# A nanobody against a RelE/ParE family toxin

The binder covers a helical face of a type II toxin-antitoxin RelE/ParE family toxin from Candidatus Uhrbacteria, along with the N-terminal strand on one side and the loop following the helix on the other.

Target sequence: MFQVFISDDAGEFVRSLPKDAREKMKDIFRALQFYPQTKHLRMKKLTGQEVFRIRVGRYRILCEIDGKMCRIDINAINDRKDVYR

Starting nanobody: QVQLQESGGGLVQAGGSLRLSCTTSGLTSGPNFMSWFRQAPGEEREFVGAIIWSLGRADYADSVKGRFTISRDNAKNTFYLQMNSLKTEDTAVYYCAAVGGDGLDVNPSNVYWGQGTQVTVSS

Here is the predicted structure of the unmutated complex.
Amino acid sequence: MFQVFISDDAGEFVRSLPKDAREKMKDIFRALQFYPQTKHLRMKKLTGQEVFRIRVGRYRILCEIDGKMCRIDINAINDRKDVYR
Amino acid sequence: QVQLQESGGGLVQAGGSLRLSCTTSGLTSGPNFMSWFRQAPGEEREFVGAIIWSLGRADYADSVKGRFTISRDNAKNTFYLQMNSLKTEDTAVYYCAAVGGDGLDVNPSNVYWGQGTQVTVSS
């Protein structure tokens, strides 16, 4: 099983979401513990390394997966409309 | 305290069907994510399928795709595994799993397992 670590920024973003969206995010984080059994997530590897994007409606989750340490780091969550970083 | 209880296992002939149940209690937001695993003697636990109800999305192991389906009765806090076209290779103890906790501090210690139900498929 994987442990999922949520960055301070991502955690604050999730806490600011409407209830329905917040609960969906939490369920996705729970499901990520079962990686690689995650085909029910819209998950795409972005590089030749272990960096992934998960799409959830208008939101995008950026994460890193370390299979050796059984660790997933949720680095950022972005709204599609706010992609100005 | 989170509790999961499987039921519905038994002896069935190859080609037959069974429906397993997983009743949950102690989950604050209800059973929105759950997974089924199985374990044959002398083997590691094997993923069977999982579902996220809020997304309406399920994933299944290749060995069971098209034969097994996960469903839910939210009013009874119960998940089901419908198993059709059973093969002798499906013989195993079947476990359901759910995740507790607040969802922002996600740790393997928050994964809860049932005690398992035996499925035996005879030829």

Numbering runs sequentially along each chain, without an antibody scheme, and mutations are always in the nanobody. All structures and outcomes here are computed, and none is measured.

At the start, CDR1 and the framework lie against toxin A31, F34 and Q37. CDR2 reaches from toxin K24 to the loop around H40, while CDR3 crosses the helix and pairs with the strand at toxin V4.

## 1. N32T/S35Q/D59Q/D102E

This candidate scores below the starting design. T32 gains a hydrogen bond to toxin D27, Q59 adds one to H40, and Q35 rests on F34. However, position 102 loses its backbone bond to toxin K26, and packing against R15 and M1 recedes. The losses may outweigh the new polar contacts.

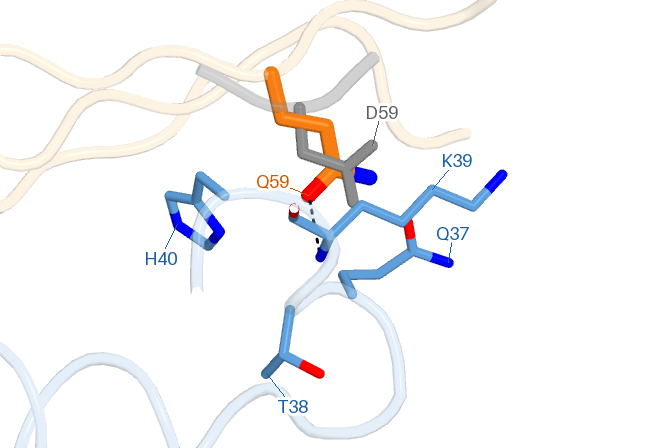
D59Q beside toxin K39 and H40, with the old side chain gray, the new one orange and target residues blue. Each close-up shows one of several predicted models, with close polar atoms joined by dashes; the text goes by what most predictions agree on, which may be fewer bonds.

## 2. S29N/I52Y/R57Y/A58D

These mutations are expected to reduce affinity. Y52 keeps toxin A31 and H40 but loses L41, which the isoleucine reached. Y57 ends a like-charge approach to toxin R42 but gives up packing there, and N29 and D58 make no lasting contact. Thinner packing along the loop is a plausible cost.

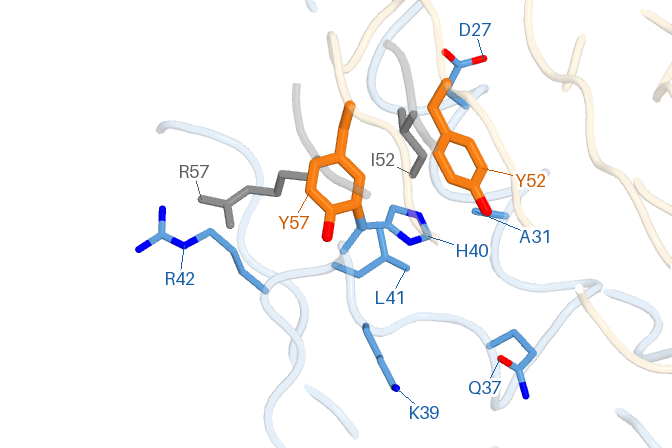
I52Y and R57Y with toxin A31, H40, L41 and R42.

## 3. S29F/F33L/I52L/L55G

The combination is predicted to be severely damaging. The model cannot place the nanobody reliably, so we have only the old contacts to go on. Glycine removes the side chain that covered toxin K24 and I28, while both leucines reshape the surface facing A31.

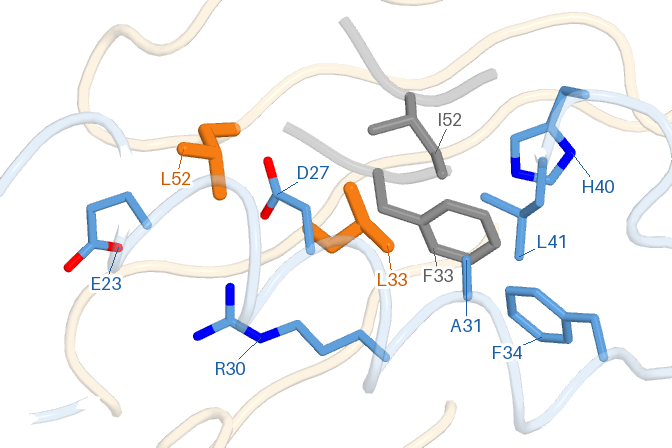
F33L and I52L near toxin A31, F34 and L41.

## 4. F33V/R57T/D105N/N107G

This set scores above the start and becomes the best design so far. V33 trades toxin F34 for D27 and R30 while keeping A31, and neighboring N32 now hydrogen-bonds to D27. T57 replaces a positive charge near toxin R42 with a hydrogen bond to the H40 backbone. In CDR3, N105 bonds to the backbone of toxin I6, and the G107 backbone to Q33. Any of these could contribute.

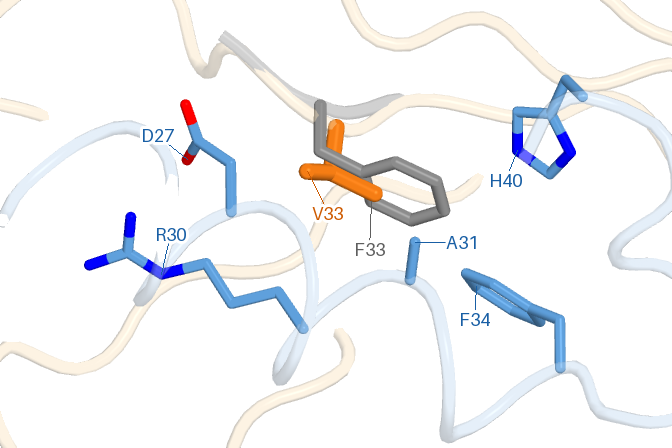
F33V against toxin D27, R30, A31 and F34.

## 5. S54D/V106A

By the model, this pair is far less likely to bind. S54 hydrogen-bonded to toxin D27, whereas aspartate sets one negative charge beside another. A106 retains the backbone bonds to the strand but no longer reaches toxin F29 or R30. Repulsion and lost packing are both credible causes.

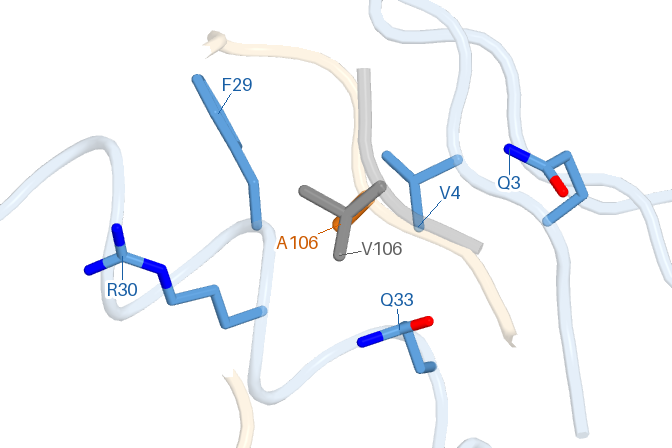
V106A among toxin V4, F29, R30 and Q33.

## 6. G101I/L104I/G107L

These substitutions are expected to reduce affinity sharply, and no dependable complex emerges. Both glycines bonded through their backbones, to toxin R30 and Q33, and L104 nestled among I6, G11, V14, R15 and K26. Added bulk and altered branching may prevent CDR3 from settling.

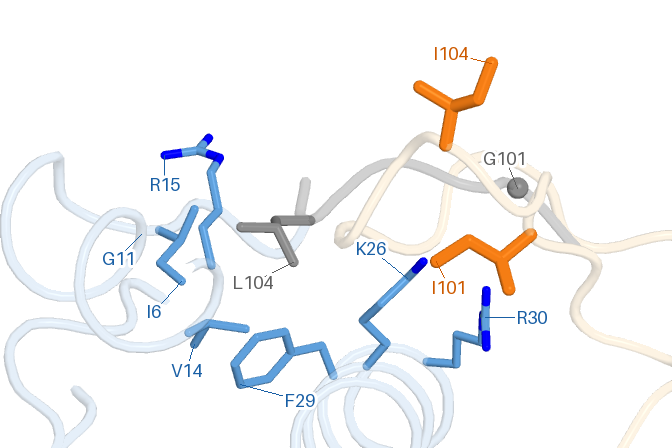
L104I and G101I laid onto the earlier design's pose, near toxin I6, V14, K26 and R30.

## 7. N32K/V33N/T57S

The candidate scores below the best design so far. K32 exchanges the hydrogen bond to toxin D27 for a salt bridge with E23, and S57 preserves threonine's contacts. N33 bonds to the D27 backbone but abandons R30 and A31, where a nonpolar side chain probably fits better. CDR3 also loses its bond to toxin I6.

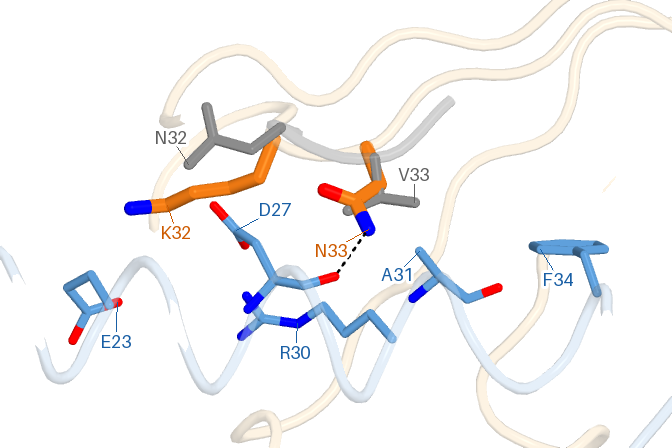
V33N and N32K facing toxin E23, D27, R30 and A31.

## 8. D102E

This mutation is predicted to be tolerated, with essentially no change, and is not kept. Either residue bonds to toxin K26 through its backbone, which would explain why an extra methylene matters so little.

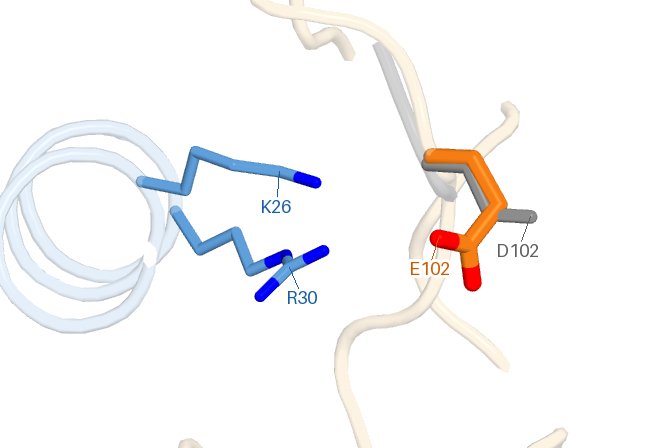
D102E near toxin K26 and R30.

## 9. M34I

M34I is expected to enhance affinity and is carried forward. Neither side chain makes lasting contact with the toxin. Elsewhere, A50 comes to rest on toxin H40 and D59 loses its bond to the K39 backbone. The contacts do not explain the gain, though a change in the nanobody's internal packing might.

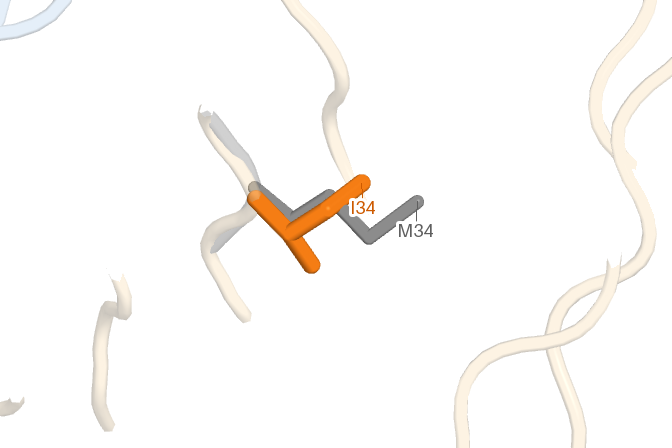
M34I, with no target residue close enough to be drawn.

## 10. W53F/G101K/D102E

Together these are predicted to be advantageous, giving a new best design so far. K101 keeps the backbone bond to toxin R30 and adds packing against it, as lysine's long aliphatic stem allows. G100 also bonds to R30, and A97 meets toxin F34. F53 stays off the target, E102 lets go of toxin K26, and L104 leaves I6. The closer hold on R30 is a likely benefit, though no mutation is isolated.

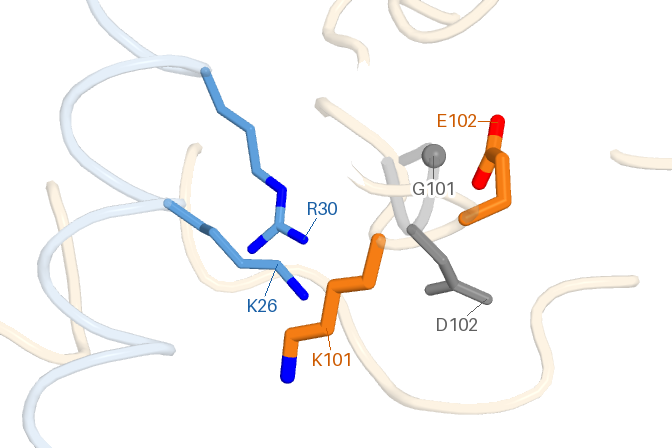
G101K and D102E beside toxin K26 and R30.

## 11. I52H

With this single mutation the nanobody is much less likely to bind, by the model, which finds no convincing arrangement. I52 fitted against toxin A31, H40 and L41. A flat, polar imidazole is presumably a poor match for that largely nonpolar patch.

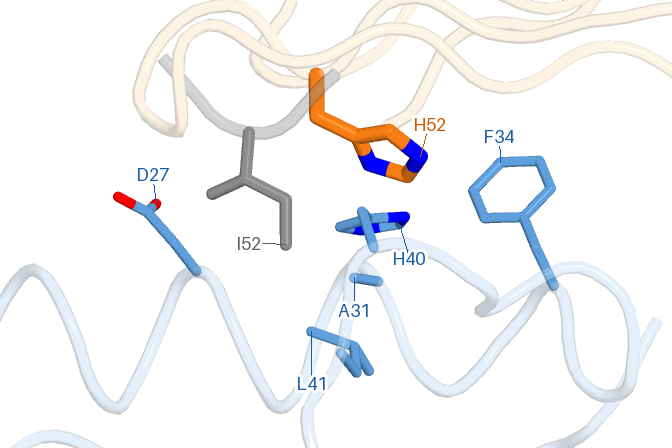
I52H amid toxin A31, H40 and L41.

## 12. V106I

The isoleucine variant scores level with the best design so far and is set aside. It packs against toxin V4, F29 and Q33 as valine did and pairs with the V4 backbone, but loses R30, as does G100. The exchange appears roughly even.

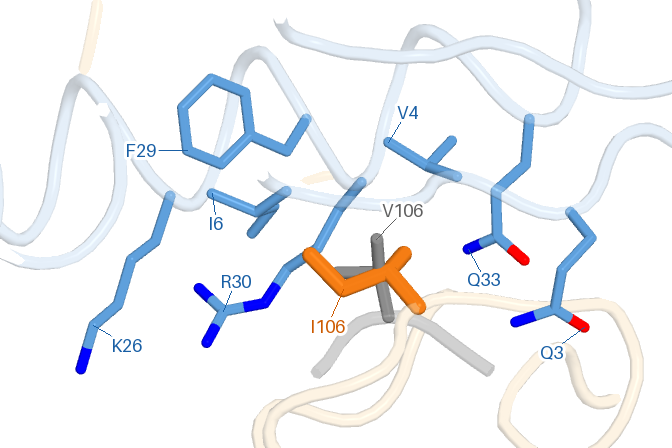
V106I with toxin V4, F29, R30 and Q33.

## 13. I52L/S54G/K101F

This trio scores far below the best design so far, and its placement is uncertain. Glycine removes the hydroxyl that bonded to toxin D27, leucine changes the branching against A31 and L41, and phenylalanine replaces the flexible chain on R30. The blame cannot be divided among them.

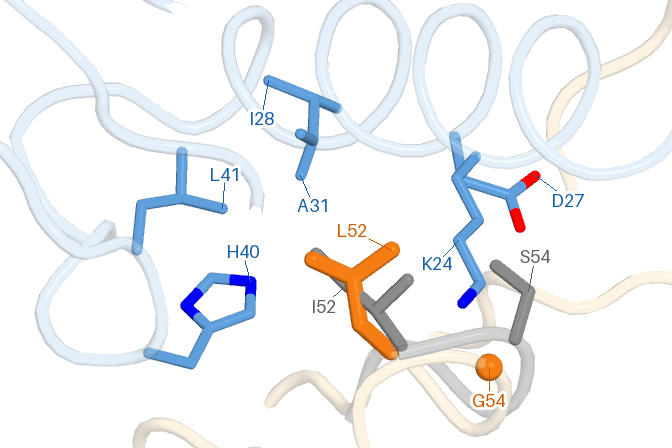
I52L and S54G near toxin D27, A31 and L41.

## 14. V33I/D59K/G100Q/V111S

A large drop in affinity is expected here, with no trustworthy complex to inspect. K59 would bring positive charge toward toxin K39, and S111 would remove nonpolar cover from M1 and F34. I33 and Q100 both add bulk near toxin R30. Any of these could be responsible.

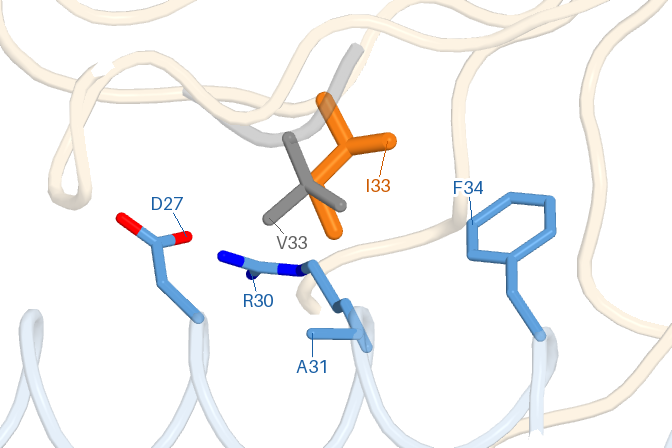
V33I beside toxin D27, R30 and A31.

## 15. V33F/K101G

Restoring these two starting residues is predicted to be damaging. F33 returns to toxin F34 at the expense of D27 and R30. G101 keeps its backbone bond to R30 but has no side chain to lay against it, and the G100 bond disappears. Contacts regained at toxin K39, K26 and I6 apparently do not compensate.

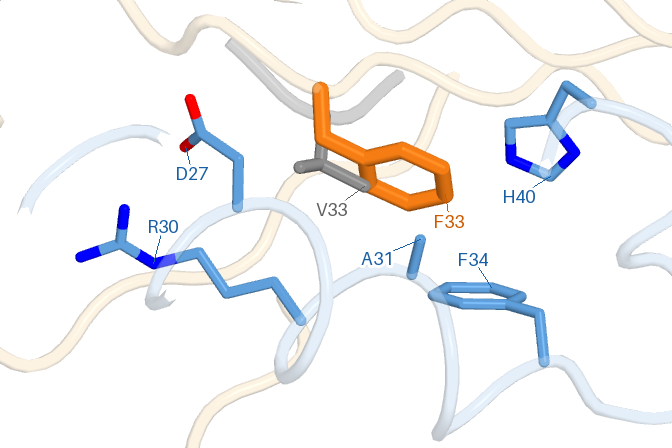
V33F with toxin D27, R30, A31 and F34.

## 16. V33Y/K101S

This pair scores below the best design so far. Like phenylalanine, Y33 contacts toxin A31 and F34, while S101 offers R30 only a backbone bond. G100 again loses R30, and I52 slips off toxin L41. The pattern suggests that packing around R30 matters, although positions 33 and 101 again change together.

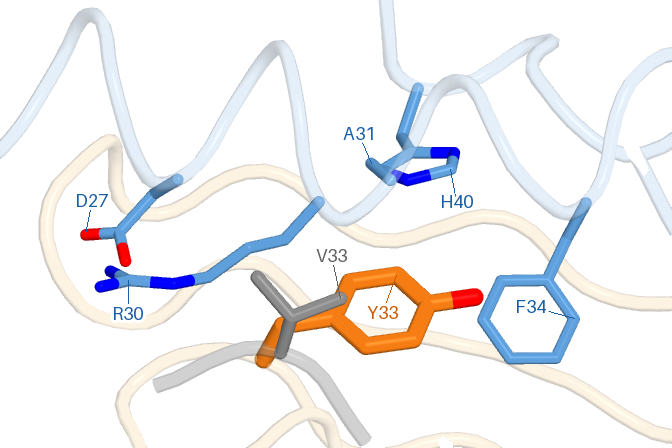
V33Y facing toxin R30, A31 and F34.

## 17. K101R/V106Y

By the model, this candidate is more likely to bind, and both mutations are kept. R101 forms a salt bridge with toxin E23 and still packs on R30, despite their like charges. Y106 bonds to the strand through its backbone and spreads across toxin V4, I6, F29 and R30, gaining I6 and giving up Q33. N105 adds a bond to toxin Q3, while L104 leaves K26. The salt bridge and the larger ring may both help.

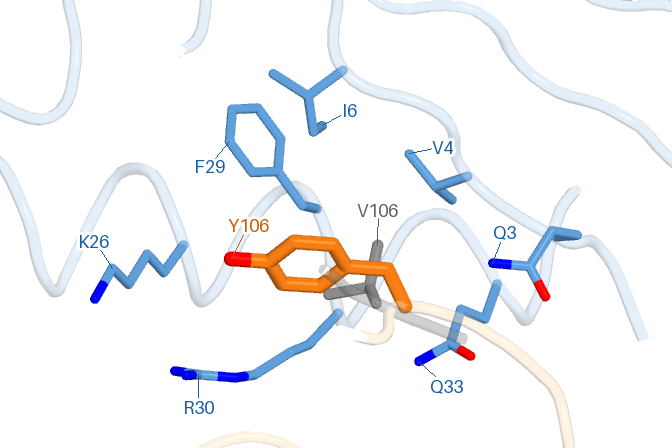
V106Y among toxin V4, I6, F29 and R30.

## 18. A97K/V99I/Y106P

The predicted damage from this set is severe, and the model settles on no reliable complex. Proline lacks the amide hydrogen used in strand pairing and removes the ring that lay on toxin I6 and F29. K97 and I99 could also crowd toxin F34.

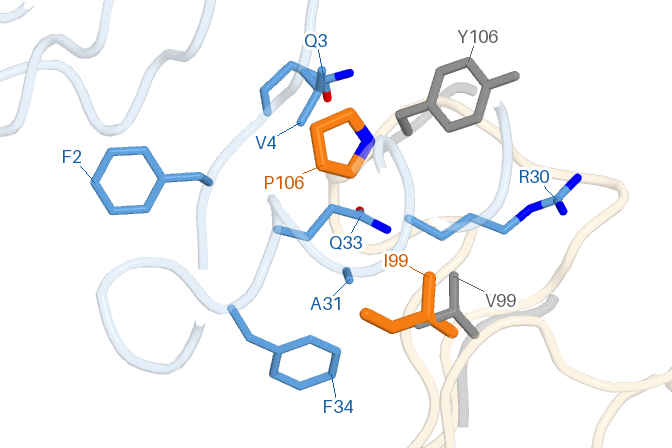
Y106P and V99I laid onto the earlier design's pose, near toxin V4, R30 and F34.

## 19. I52V/A58L/Y106H/G107R

This combination is expected to reduce affinity greatly, and its orientation on the toxin is unresolved. V52 shortens the side chain reaching toxin L41, H106 is smaller and more polar than tyrosine, and R107 adds bulk where glycine bonded to toxin Q33. Position 58 previously only grazed toxin H40. No single cause can be assigned.

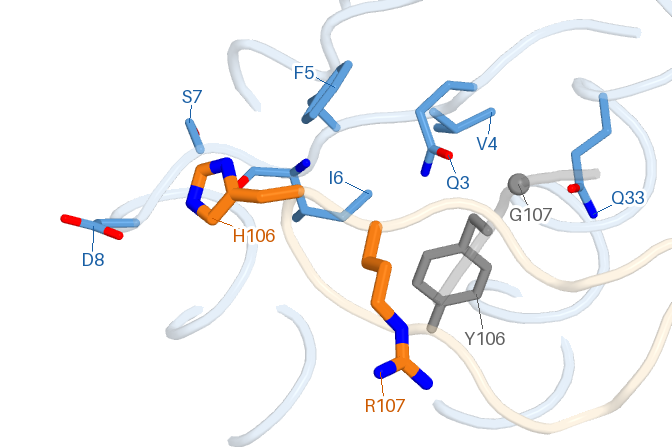
Y106H and G107R laid onto the earlier design's pose, beside toxin Q3, V4, I6 and Q33.

## What this target wants from a binder

The best design overall is candidate 17, which scores far above the start and has a confidently predicted interface. It carries F33V/M34I/W53F/R57T/G101R/D102E/D105N/V106Y/N107G.

Final sequence: QVQLQESGGGLVQAGGSLRLSCTTSGLTSGPNVISWFRQAPGEEREFVGAIIFSLGTADYADSVKGRFTISRDNAKNTFYLQMNSLKTEDTAVYYCAAVGREGLNYGPSNVYWGQGTQVTVSS

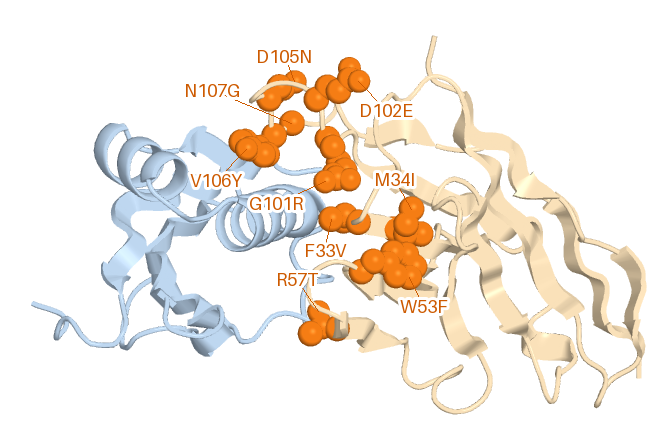
The final complex, with the target pale blue, the binder pale orange and side chains that differ from the start as orange spheres.

Along the helix, the predictions favor a small nonpolar residue at binder position 33, neutral hydrogen-bonding partners for toxin D27 at 32 and 54, and a long basic side chain at 101 that lies on R30 and reaches E23. Binder F37, A97, V99 and V111 give toxin F34 its nonpolar cover.

At the toxin's H40 loop, they favor isoleucine at binder 52 and a small hydroxyl-bearing residue at 57. At the strand, they favor backbone pairing and a substantial hydrophobic side chain at binder 106, flanked by asparagine and glycine. Binder I34 helps without contacting the target.

The clearest thing to avoid is replacing binder I52: histidine alone is predicted to be very damaging, and every other candidate altered there scores lower. On evidence from combined mutations, the predictions also disfavor an acid facing toxin D27, aromatics at binder 33, alanine or proline at 106, and bulk at 107.